# Side-chain replacements in a minibinder against a Micromonospora DUF4288 protein

The target is a DUF4288 domain-containing protein from Micromonospora, and the sequence used here may be just one domain of it.

Target sequence: MARKTYQVIVRGRFAPLDDEQRAALLAKADDHDVFRAKFTEEGTVTYERSLLAFTFRCLVPATDEDGEAVVIGKAEALAAAAVSGIGADYRDLRSVSTDLDNIKIRRREHRYS

Starting binder: SEEELYEMEESLEQLLNFLLEERKKASGIEKKEIEQEMRKVRKAMKQVERMMDEAEKERRRSQ

The site covers a stretch of the target's strands, where Ile9 and Val96 lie among Arg11, Arg13, Arg57 and Arg94. Nearby helices contribute Val34, Phe35, Leu100 and Ile103, while loops supply Phe39, Glu48 and Leu52. The binder is a 63-residue minibinder that meets this surface with two helices.

All structures and outcomes here are computed predictions, and none comes from a binding assay. Each variant is made from the best design so far, the incumbent, and compared with it. Replacements always refer to the binder.

## Variant 1: N17D

Asn17, in the binder's first helix, has no steady contact with the target. With aspartate there, the design ranks about the same, so the starting design remains the incumbent. Asp17 finds no partner either, which probably explains the indifference, although binder Leu15 now touches target Arg57.

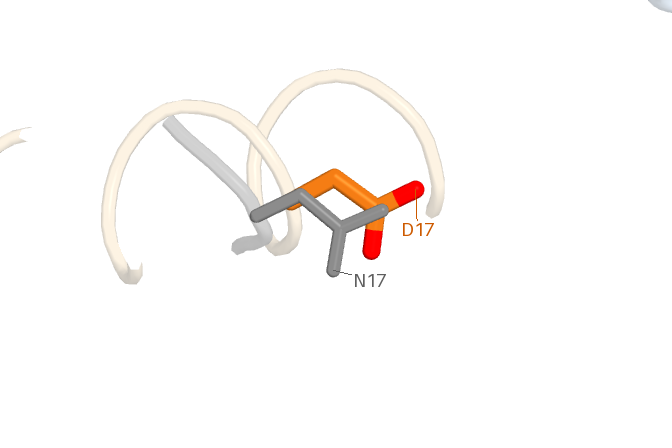
N17D, with no target residue near enough to draw; close-ups show the old side chain in gray, the new one in orange and target residues in blue. Throughout, dashed lines are the polar contacts of just the one model drawn; the text follows the consensus of the predictions, so the two can differ.

## Variant 2: E37Q

Glu37, in the second helix, forms a salt bridge with target Arg11 and rests against the like-charged target Glu48. The amide brings no predicted gain or loss and is not kept. Gln37 hydrogen-bonds to target Arg11 and Thr55, while binder Glu33 takes over the salt bridge to Arg11. That handover may cover for the missing charge.

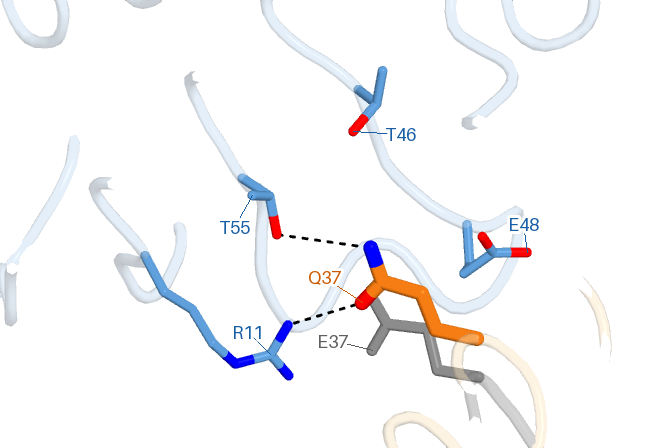
E37Q with target Arg11, Thr46, Glu48 and Thr55.

## Variant 3: E9N

In the first helix, Glu9 pairs with target Arg107. Asparagine leaves the ranking about where it was, and the incumbent stays. Asn9 makes no lasting target contact, so the original salt bridge seems to be worth little, as is common for ion pairs exposed to water.

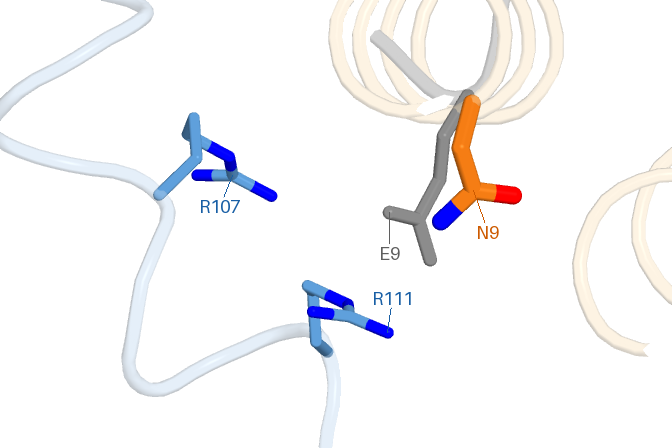
E9N with target Arg107 and Arg111.

## Variant 4: E56S

Glu56 lies late in the second helix, without a regular partner on the target. By the model, the serine variant is about as likely to bind, and it is set aside. Ser56 also stays clear of the interface, so there is presumably little for it to change.

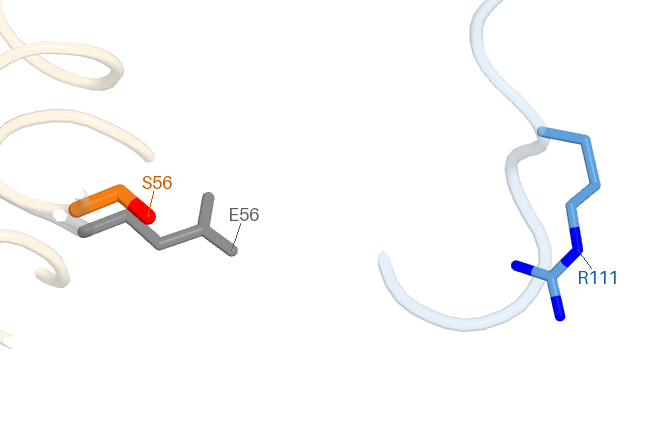
E56S with target Arg111.

## Variant 5: E22R

The first helix's Glu22 lies against target Arg94 and forms a salt bridge with it. Reversing the charge causes a large predicted loss, and the replacement is dropped. The model cannot place this binder confidently, so there are no new contacts to read. Repulsion is a plausible cause, since arginine brings positive charge to an already arginine-rich patch.

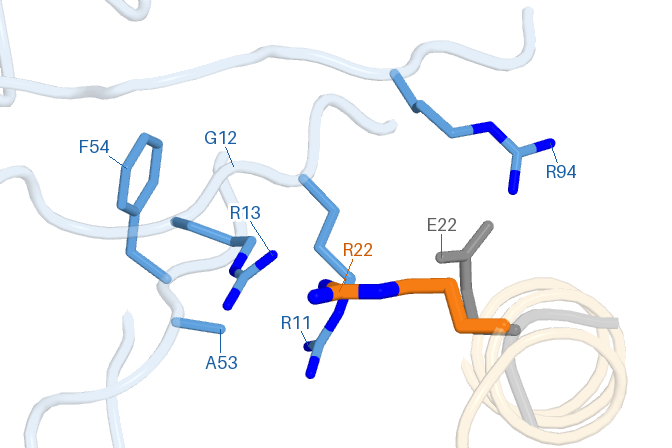
E22R laid onto the earlier design's pose, with target Arg11, Arg13 and Arg94 among the residues drawn.

## Variant 6: E10R

Glu10, in the first helix, touches target Ile103 and Arg107 and pairs with target Arg106. The arginine variant ranks level with the incumbent and is not adopted. Arg10 retains only the Ile103 contact, and binder Tyr6 comes away from target Arg107 and Arg111. Unlike position 22, this position apparently does not need a negative charge.

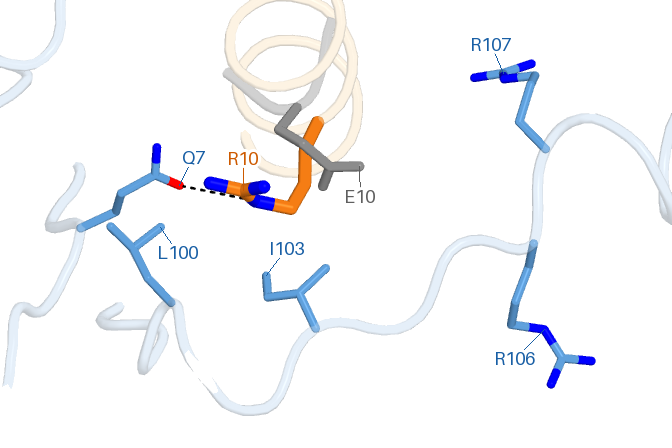
E10R with target Gln7, Leu100, Ile103, Arg106 and Arg107.

## Variant 7: Y6D

Near the start of the first helix, Tyr6 leans on target Arg107 and Arg111. Aspartate is expected neither to help nor to hurt, so tyrosine stays. Asp6 trades the ring's packing for a salt bridge with Arg107. Either the two are of similar value or neither matters much.

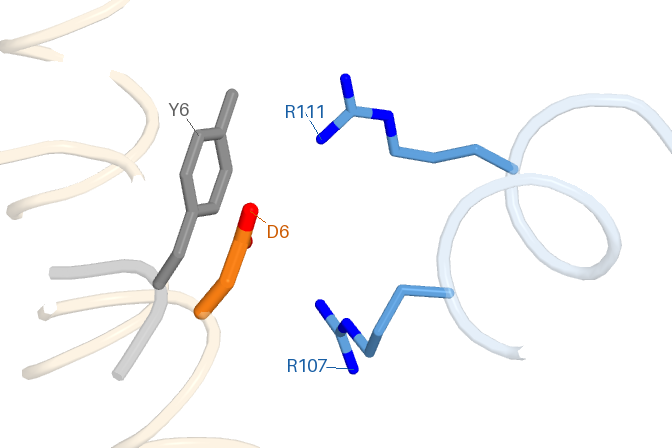
Y6D with target Arg107 and Arg111.

## Variant 8: E10Q

This replacement neutralizes Glu10, which contacts target Ile103, Arg106 and Arg107. The ranking hardly moves, and the incumbent stands. Gln10 still rests on Ile103, and binder Tyr6 gains a hydrogen bond to that residue's backbone. As with E10R, the salt bridge to Arg106 looks dispensable.

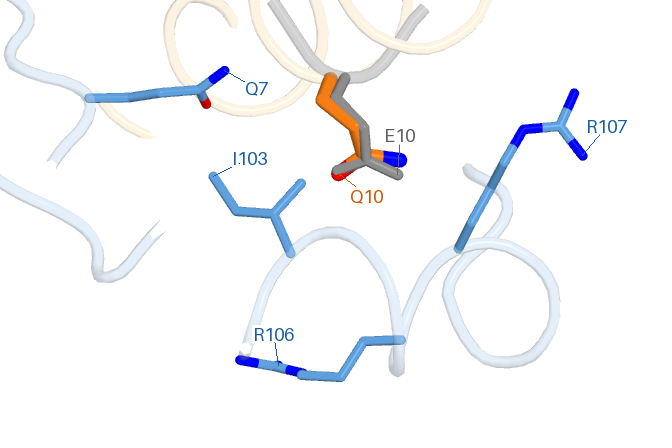
E10Q with target Gln7, Ile103, Arg106 and Arg107.

## Variant 9: Y6W

Tryptophan puts a larger ring in place of Tyr6, the neighbor of target Arg107 and Arg111. Predicted binding is essentially unchanged, and the variant is left behind. Trp6 lies against Arg107 alone. With a small acid and a large aromatic both tolerated, this position appears to have little influence.

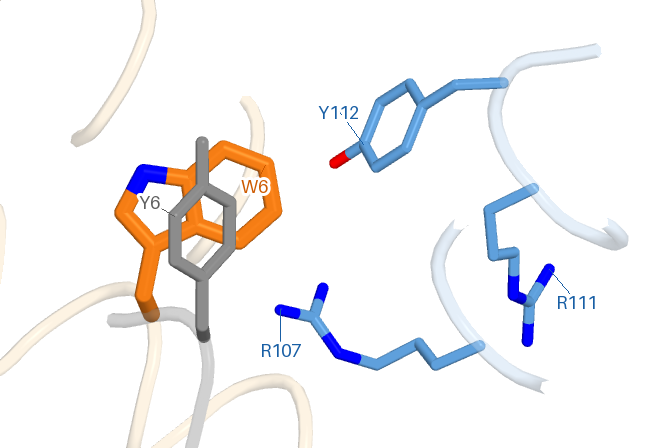
Y6W with target Arg107, Arg111 and Tyr112.

## Variant 10: A44S

Ala44, in the second helix, sits against target Phe35. Serine ranks about equally and is not carried forward. Ser44 keeps the same contact, suggesting that there is room for a hydroxyl but nothing to be gained from one.

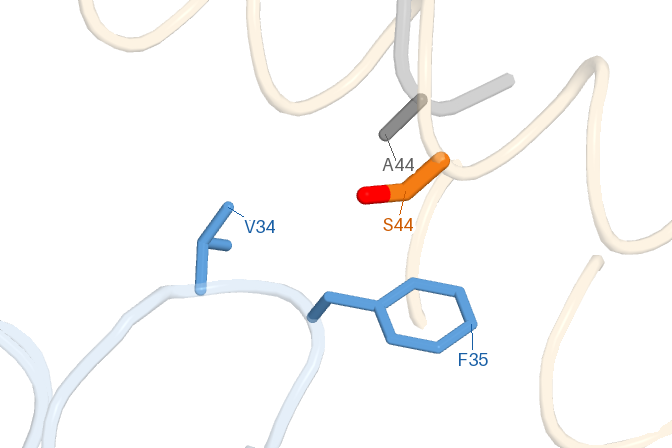
A44S with target Val34 and Phe35.

## Variant 11: E3F and E33V

Glu3, in the first helix, has no steady target contact, while Glu33, in the second, hydrogen-bonds to target Ser50 and touches target Leu52. Together the replacements make no real difference to the ranking, and neither is kept. Phe3 finds nothing to settle on, and Val33 packs against Ser50 and Leu52. Nonpolar contact may substitute for the hydrogen bond, though the paired test cannot separate the two effects.

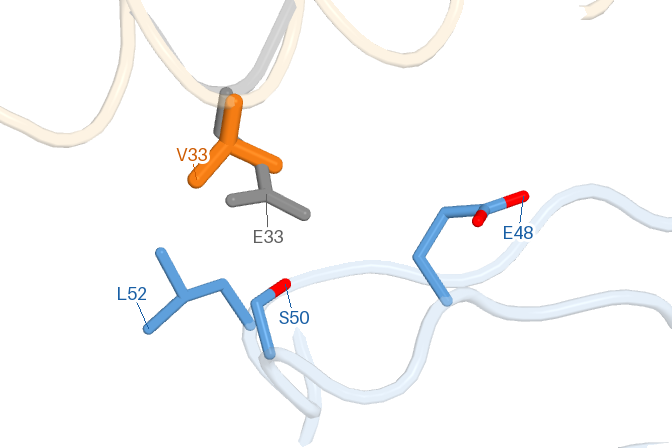
E33V with target Glu48, Ser50 and Leu52.

## Variant 12: E30K

Early in the second helix, Glu30 forms a salt bridge with target Arg13. The lysine variant is expected to be a weaker binder and is discarded. No reliable pose emerges for it. As at position 22, the likely trouble is a positive side chain facing a target arginine.

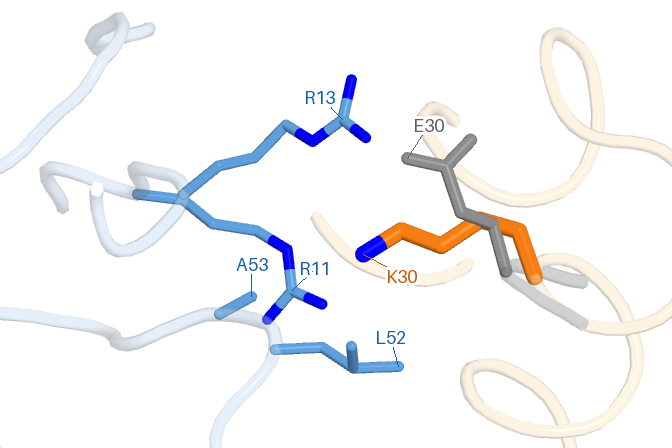
E30K laid onto the earlier design's pose, with target Arg11, Arg13, Leu52 and Ala53.

## Variant 13: K40H

Lys40, midway along the second helix, forms salt bridges with target Asp33 and Glu48 and touches target Val34. With histidine the design ranks higher and becomes the incumbent. His40 packs against Val34 and Glu48 and hydrogen-bonds to the latter. A compact ring may fit this partly nonpolar spot better than a flexible lysine.

Elsewhere, binder Leu15 reaches target Arg57, and binder Glu30 loses its bridge to target Arg13. That loss suggests E30K suffered more from the added positive charge than from the missing bridge.

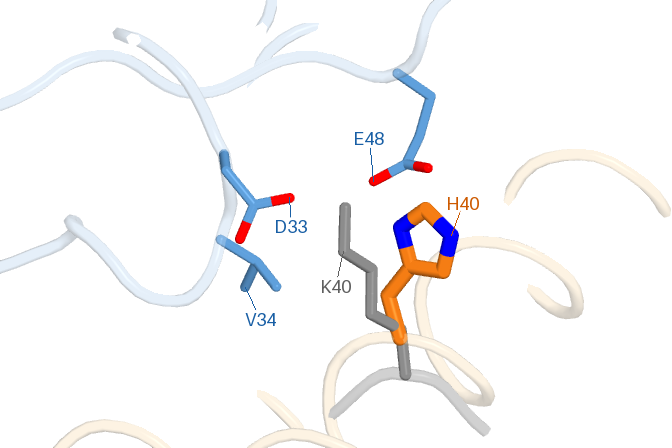
K40H with target Asp33, Val34 and Glu48.

## Variant 14: M51F

Farther along the second helix, Met51 only grazes target Phe35. Phenylalanine ranks on a par with the K40H incumbent, which stays. Phe51 does pack against Phe35, but the added aromatic contact earns nothing, perhaps because it lies at the rim of the interface.

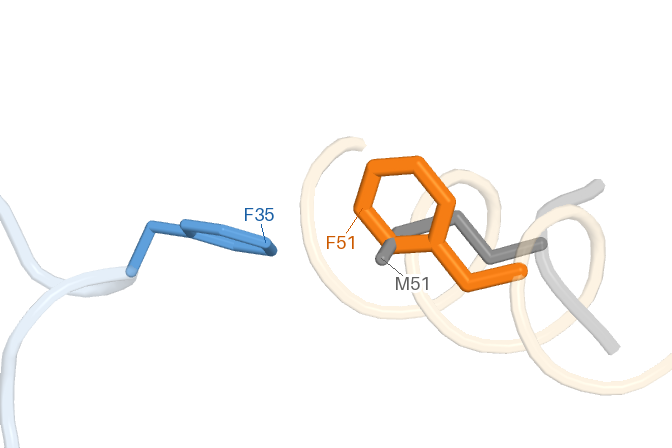
M51F with target Phe35.

## Variant 15: E22D

Aspartate keeps the charge of Glu22, the salt-bridge partner of target Arg94, on a side chain one carbon shorter. The result is a large predicted gain, and E22D joins K40H in the incumbent.

Asp22 still pairs with Arg94, but the binder's pose shifts. Binder Glu3 now touches target Lys104, and binder Glu7 gains a contact with target Phe39 and a backbone hydrogen bond to target Gln7. Other contacts disappear, including that of binder Met8 with target Phe35. The shorter acid may hold the helix in a better position, although the local contacts alone do not explain a gain this large.

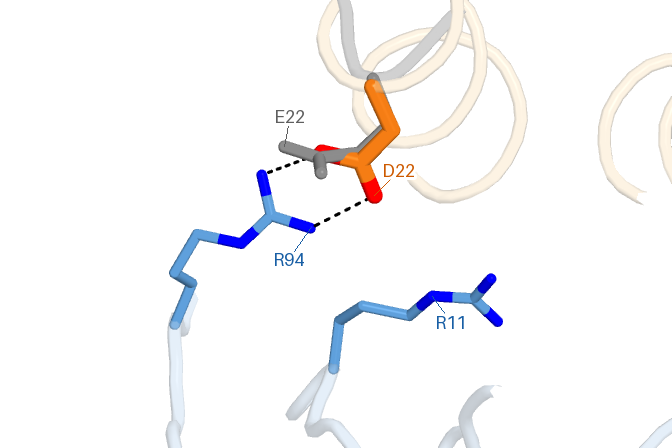
E22D with target Arg11 and Arg94, the old binder laid onto the new pose.

## Variant 16: E7R

Binder Glu7, in the first helix, touches target Phe39 and Leu100 and has a backbone hydrogen bond to target Gln7. Arginine makes the design more likely to bind, by the model, and is carried forward. Arg7 preserves that bond and lies against Gln7 and Leu100, while binder Gln14 gains a hydrogen bond to target Thr98. The arginine's long stem may suit this uncharged patch better than a carboxylate does.

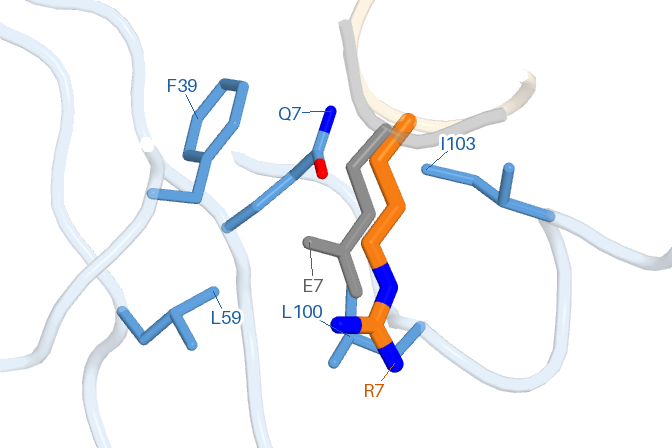
E7R with target Gln7, Phe39, Leu59, Leu100 and Ile103.

## Variant 17: E37Q

The replacement from variant 2 is now made in a design carrying K40H, E22D and E7R. Glu37 still pairs with target Arg11 beside target Glu48. This time the variant ranks far lower, so glutamate stays.

Gln37 hydrogen-bonds to target Ser50 and no longer engages Arg11, and binder His40 loses contact with target Val34 and Phe35. Binder Glu33 does not pick up the salt bridge as it did before. That missing compensation may be why a once harmless replacement becomes costly.

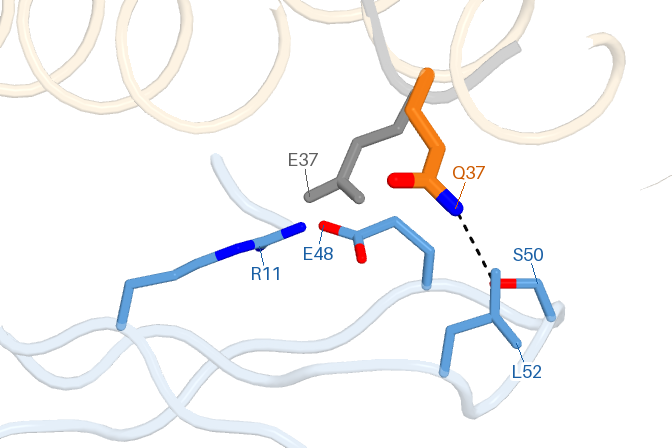
E37Q with target Arg11, Glu48, Ser50 and Leu52.

## Variant 18: E10H and S11G

In the first helix, Glu10 now touches only target Ile103, while Ser11 rests on target Phe39 and hydrogen-bonds to target Arg57. The double replacement is expected to help, and both changes enter the incumbent.

His10 packs against target Thr98 and Ile103 and hydrogen-bonds to Thr98, whereas Gly11 just brushes the surface. Binder Arg7, Met8 and Leu15 gain contacts with target Ile103, Lys38 and Thr55, respectively. Histidine may supply a better fit, or glycine may let the helix settle closer, but neither is tested alone.

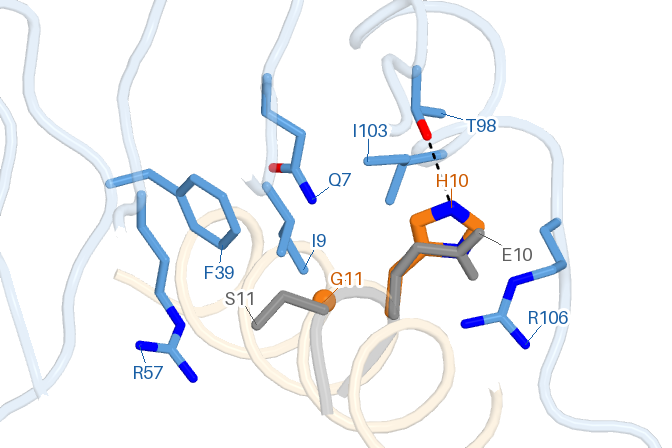
E10H and S11G with target Gln7, Ile9, Phe39, Arg57, Thr98, Ile103 and Arg106.

## Variant 19: L15F and D53F

Leu15, in the first helix, lies against target Arg11 and Thr55, while Asp53, in the second, has no steady partner. With both changed to phenylalanine, the design is expected to be a much weaker binder, and the incumbent is retained.

Phe15 contacts target Ile9, Val34, Thr55 and Arg57, and Phe53 reaches target His110. However, binder Glu3 loses its salt bridge to target Lys104, and binder Arg7 loses its hold on target Gln7 and Leu100. The added bulk may pry the start of the first helix away, though the loss cannot be assigned to either replacement alone.

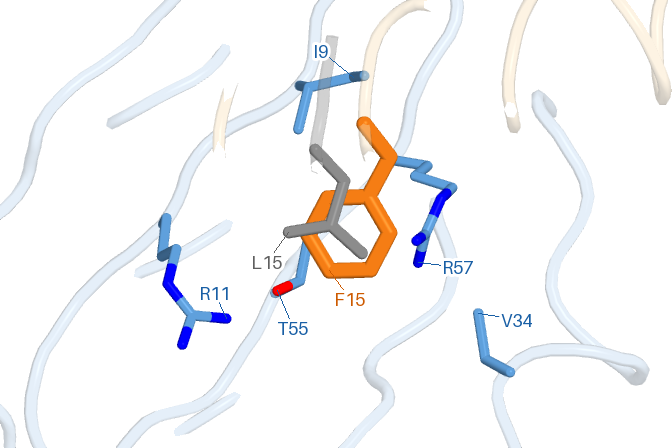
L15F with target Ile9, Arg11, Val34, Thr55 and Arg57.

## The final design

The best design carries E7R, E10H, S11G, E22D and K40H. It ranks far higher than the starting design, and its interface is predicted with confidence.

Final binder: SEEELYRMEHGLEQLLNFLLEDRKKASGIEKKEIEQEMRHVRKAMKQVERMMDEAEKERRRSQ

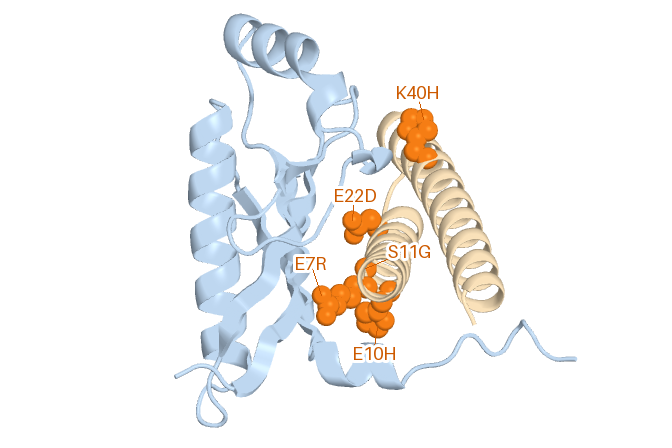
The final complex, with the target in pale blue, the binder in pale orange and side chains that differ from the start as orange spheres.

## What this target wants from a binder

The predictions favor acids facing the target's strand arginines: binder Asp22 at Arg94, Glu37 at Arg11 and Glu30 at Arg13. Length matters as well as charge, since aspartate ranks far above glutamate at position 22.

In the first helix, they favor arginine at position 7, against target Leu100 and Ile103, and the combination of His10 and Gly11, with the histidine on target Thr98. Binder Met8, Leu15 and Phe18 provide nonpolar packing, although none is tested on its own. In the second helix, histidine is preferred to lysine at position 40, beside target Glu48. Alanine or serine serves at position 44, against target Phe35.

The changes to avoid, by the model, are positive charge at positions 22 and 30, neutralizing Glu37 in the later designs, and paired phenylalanines at 15 and 53. The replacements tried at 6, 9, 17, 51 and 56 offer little. Extra contacts do not guarantee a predicted gain, and a replacement tolerated in one design needs checking again once other residues or the pose have changed.